User: How can a binder grip an exposed hydrophobic patch ringed by polar and charged side chains? That is the problem at this site on a Chloroflexota guanylate kinase.

Target: MTKHKTILKNYGGFLFVISGPSGVGKDTVVSEIKKLKHPYHYPITITTRKPRIEEIDGTHYFFVNKTKFQELILQDQLLEWANVYGDLYGVPKEPVYKALEKGNQVILKLDVQGALKIKSDFPKSTLIFITAPDSELKSRLIKRMTESNEEISQRLETAKKEKKMIREFDYKINNKNGNLKDTVSQINKIINLVTNTSIK

Starting minibinder: MSLEDQLRALFEKIRRAGRITPRDKREFRRLMLRYQRERQPNFDEAARRRVLRRTEGFFRFFERQENSEDLQSMFEILLQ

Model: It has to cover the target's Ile73, Leu74 and Trp81 while accommodating Lys66, Gln70, Asp76 and Glu80. Every structure and binding outcome here is computed rather than measured.

User: Binder Arg60 only grazes target Trp81. Does R60E make a weaker binder?

Model: Not weaker; predicted stronger, in fact, so it is kept. Glu60 rests against Trp81, which may help, though it also nears the target's like-charged Glu80.

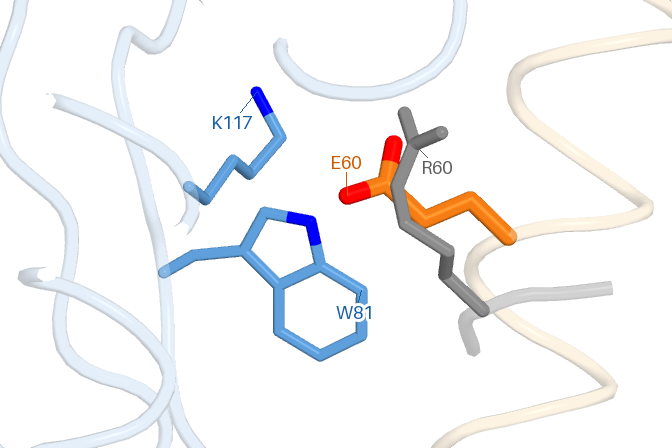
R60E beside target Trp81 and Lys117, with the old side chain gray, the new one orange and target residues blue. The close-ups each come from a single predicted structure, whose polar contacts are dashed; some don't hold up in repeat predictions, and the text doesn't count them.

User: Binder Gly57 hardly reaches target Ile73 and Leu74. Any binding penalty from adding G57L?

Model: None; it's a large predicted bonus, and this candidate becomes the best design so far. Leu57 nestles against Ile73, Leu74 and Asp76, probably filling space that glycine leaves empty. Binder Ile77 gains contact with target Glu71, while Glu60 loses its contacts with Trp81 and Glu80.

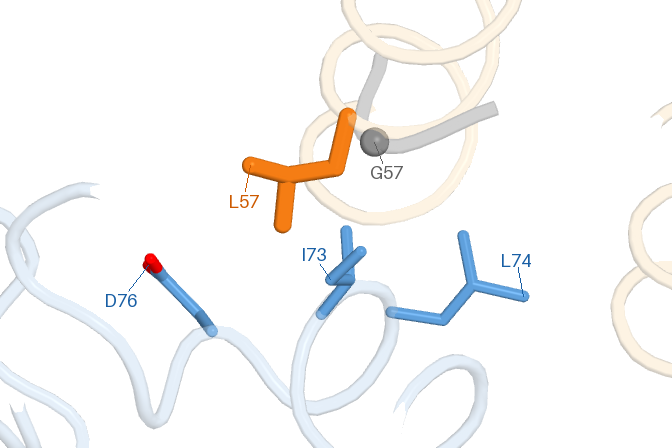
G57L with target Ile73, Leu74 and Asp76.

User: Binder Phe61 lies against target Gln70, Ile73 and Trp81. What would you expect from F61Y?

Model: Expect roughly unchanged binding, so this candidate is set aside. Tyrosine keeps those contacts and hydrogen-bonds to Gln70, perhaps only repaying the cost of taking its hydroxyl out of water.

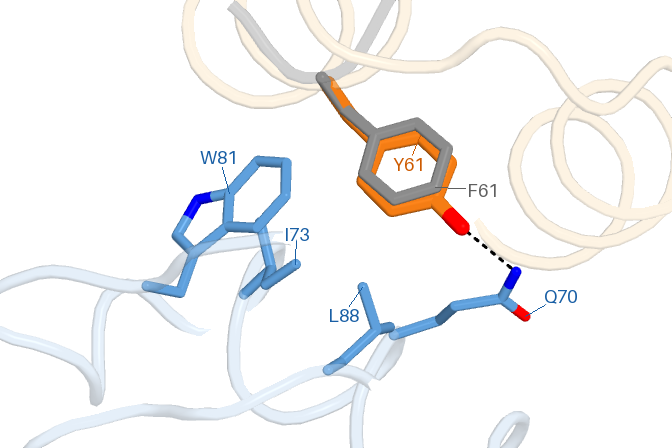
F61Y with target Gln70, Ile73, Trp81 and Leu88.

User: Binder Met74 touches target Gln70, Ile73 and Leu74. Evaluate the effect of F61Y+M74T on affinity.

Model: Predicted affinity decreases. Thr74 hydrogen-bonds to Gln70 but loses Ile73, and binder Leu78 loses target Leu74. Since F61Y alone is neutral, the small, polar threonine is the likely cause.

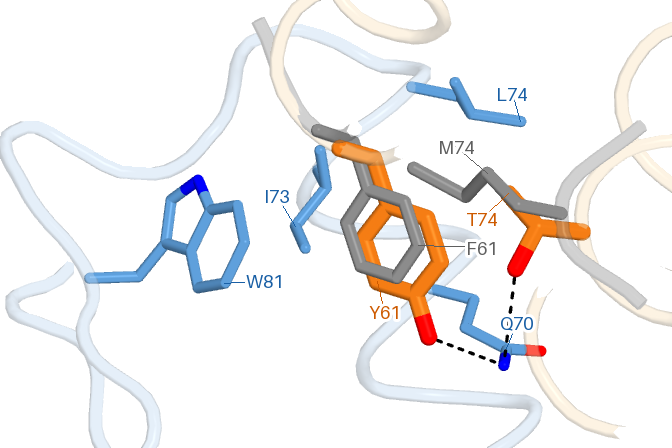
F61Y+M74T with target Gln70, Ile73, Leu74 and Trp81.

User: Binder Glu56 has no lasting contact with the target. Is binding diminished in the E56D+F61Y candidate?

Model: No, it is predicted to stay level. Asp56 makes no lasting contact either, and Tyr61 behaves as before.

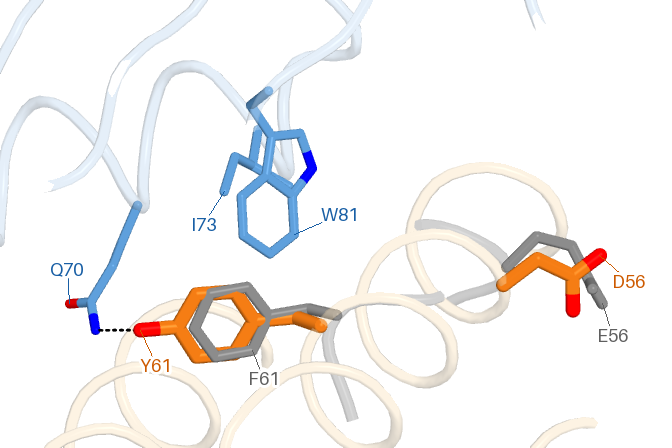
E56D+F61Y with target Gln70, Ile73 and Trp81.

User: Binder Phe58 brushes target Leu74, and binder Ser73 hydrogen-bonds to target Gln70. Might F58L+S73F make a weaker binder?

Model: Yes, far weaker in the prediction. No reliable bound arrangement emerges, so contacts cannot explain it. Phe73 might crowd the interface, or Leu58 might unsettle the binder's fold; neither replacement is isolated.

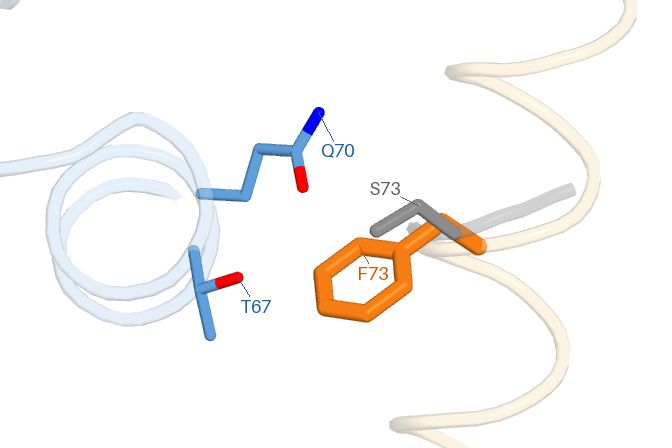
S73F with target Thr67 and Gln70.

User: Binder Leu57 sits against target Ile73, Leu74 and Asp76. Any penalty from L57F?

Model: Yes, a large predicted penalty. The binder can no longer be placed with confidence, possibly because the rigid ring does not fit where leucine does.

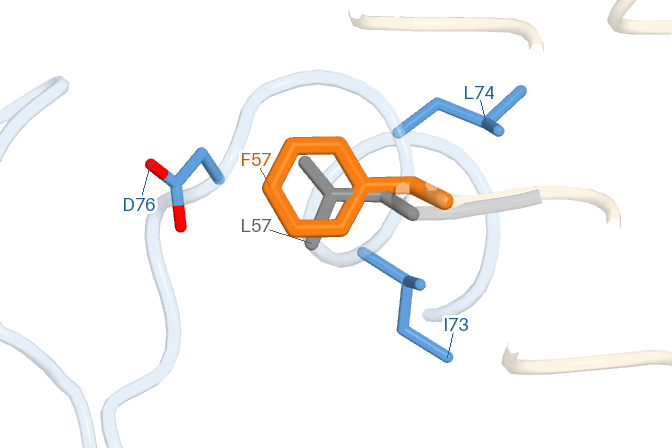
L57F with target Ile73, Leu74 and Asp76.

User: What would you expect from L57H at that same leucine?

Model: Expect much weaker binding, most likely. Histidine reaches the same residues and adds a hydrogen bond to Asp76, so the contacts alone don't explain it. A polar ring probably suits this greasy spot poorly.

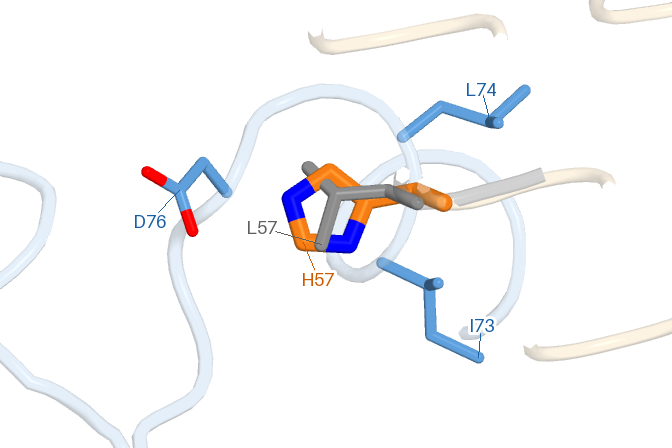
L57H with target Ile73, Leu74 and Asp76.

User: Gln65, in a binder loop, hydrogen-bonds to target Asn83. Evaluate the effect of F61Y+Q65V.

Model: Computed affinity increases, and both replacements join the best design so far. Val65 trades that bond for packing against target Trp81, while the backbone of binder Arg64 now bonds to Asn83. With F61Y neutral alone, valine probably makes the difference, though it may depend on Tyr61.

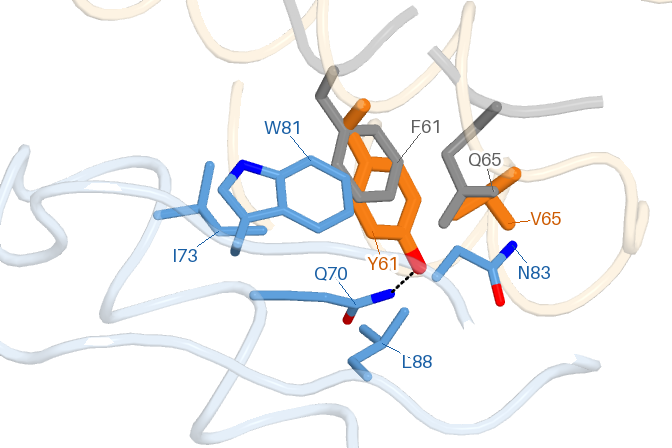
F61Y+Q65V with target Gln70, Ile73, Trp81, Asn83 and Leu88.

User: Binder Met74 still covers target Gln70, Ile73 and Leu74. Is binding diminished with M74I?

Model: No, modelled binding is undiminished, but no better, so methionine stays. Isoleucine keeps Gln70 and Leu74 and, like threonine, loses Ile73. This suggests that hydrophobic bulk matters more here than that particular contact.

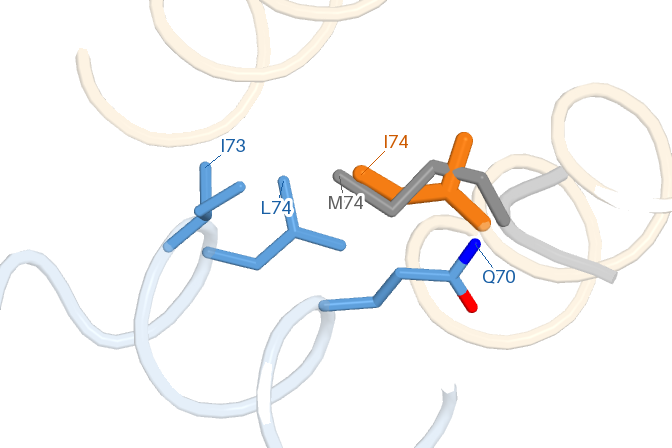
M74I with target Gln70, Ile73 and Leu74.

User: Binder Arg53 forms a salt bridge with target Asp76 but lies near the target's positive Lys93. Does R53L weaken binding?

Model: Not weaker, just equivalent, as predicted. Leucine touches target His4, Lys5 and Asp76. New packing and relief from repulsion may offset the lost bridge.

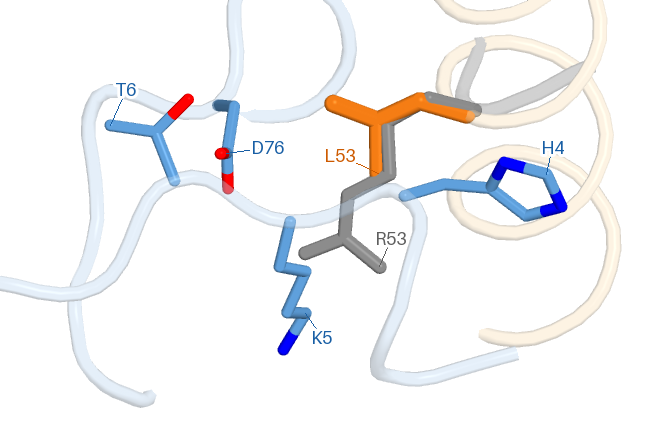
R53L with target His4, Lys5, Thr6 and Asp76.

User: Binder Ser73 has its hydrogen bond to target Gln70. Any penalty from S73T?

Model: None predicted, and no bonus either. Threonine leans on Gln70 instead of bonding to it, apparently an even exchange.

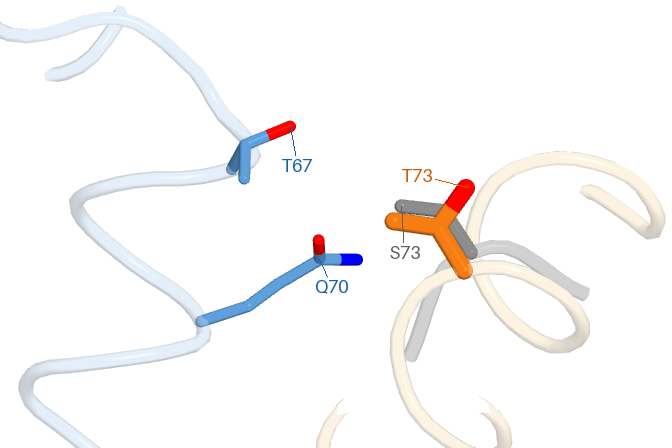
S73T with target Thr67 and Gln70.

User: Binder Arg64 pairs with target Glu80, lies on Trp81 and bonds to its backbone, besides holding Asn83. What would you expect from R64Y?

Model: Expect weaker binding, probably. Tyrosine contacts target Trp81, Ala82 and Asn83, bonding to the Asn83 backbone, but gives up the salt bridge and the Trp81 hydrogen bond. A bulky ring may sit awkwardly at this polar edge.

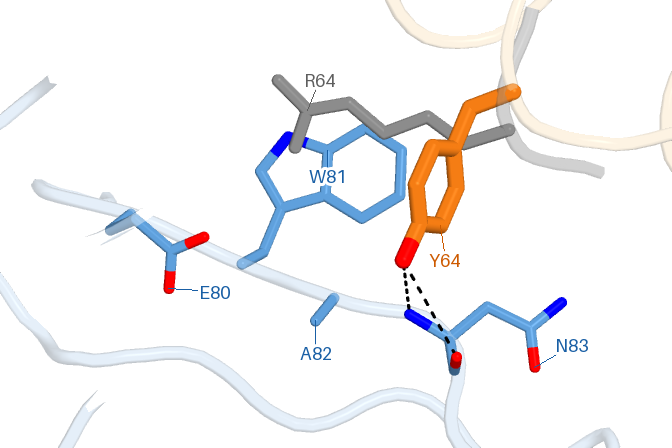
R64Y with target Glu80, Trp81, Ala82 and Asn83.

User: Starting from that same arginine and the serine bonded to target Gln70, evaluate R64S+S73A.

Model: No discernible effect on predicted affinity. Ser64 keeps contact with Trp81 and Asn83 without the salt bridge, and Ala73 scarcely meets Gln70. Binder Val65 loses Trp81, while binder Arg50 gains target His4. Neither the bridge nor the Ser73 bond seems essential, although the replacements could mask each other.

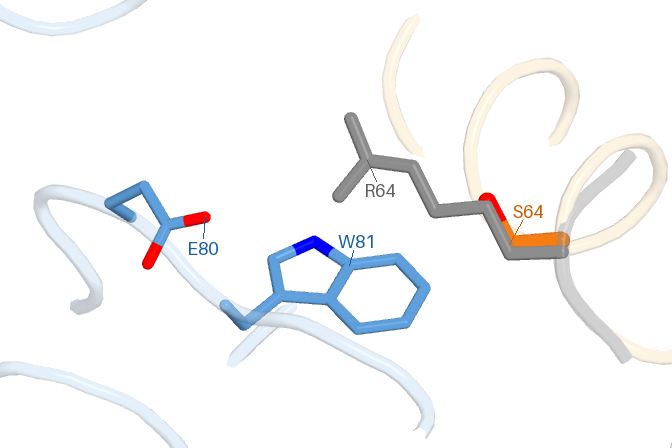
R64S with target Glu80 and Trp81.

User: Binder Ile77 contacts target Gln70, Glu71 and Leu74. Is binding diminished with I77L?

Model: No, it is expected to be about the same. Leucine loses Leu74, which may matter little because other binder residues cover it.

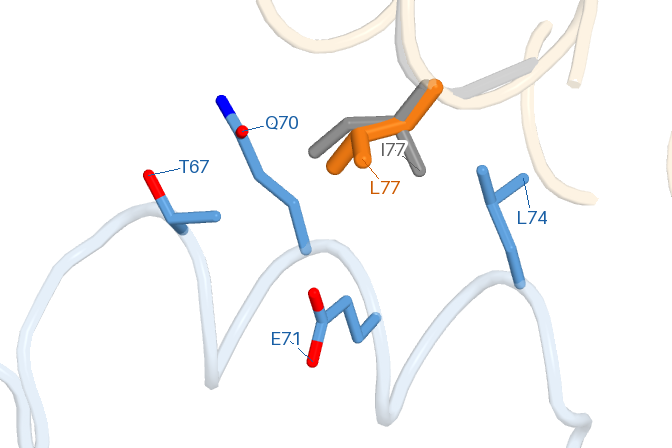
I77L with target Thr67, Gln70, Glu71 and Leu74.

User: Which design is best overall?

Model: The one carrying G57L+R60E+F61Y+Q65V, predicted to bind far better than the start, with a confidently modelled interface.

Final sequence: MSLEDQLRALFEKIRRAGRITPRDKREFRRLMLRYQRERQPNFDEAARRRVLRRTELFFEYFERVENSEDLQSMFEILLQ

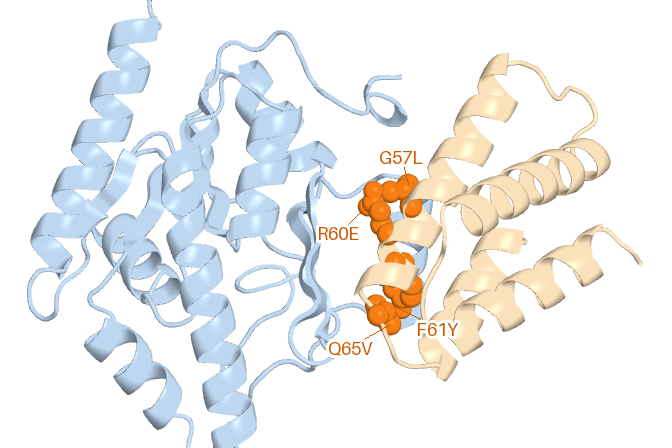
The final complex, with the target pale blue, the binder pale orange and the G57L+R60E+F61Y+Q65V side chains as orange spheres.

User: What does this target want from a binder?

Model: The predictions favor well-fitted hydrophobic cover over target Ile73, Leu74 and Trp81. On the binder, that means leucine at 57 above all, phenylalanine or tyrosine at 61, methionine or isoleucine at 74, and valine at 65 alongside Tyr61, with Ile77 and Leu78 completing the patch. Glutamate is favored over arginine at 60, for unclear reasons.

Around the rim, binder Arg53, Arg64 and Asp70 pair with target Asp76, Glu80 and Lys66, though positions 53 and 64 tolerate some uncharged replacements. The predictions argue against rings at 57, threonine at 74, tyrosine at 64 and the F58L+S73F pair. An extra hydrogen bond seems a poor substitute for a good nonpolar fit.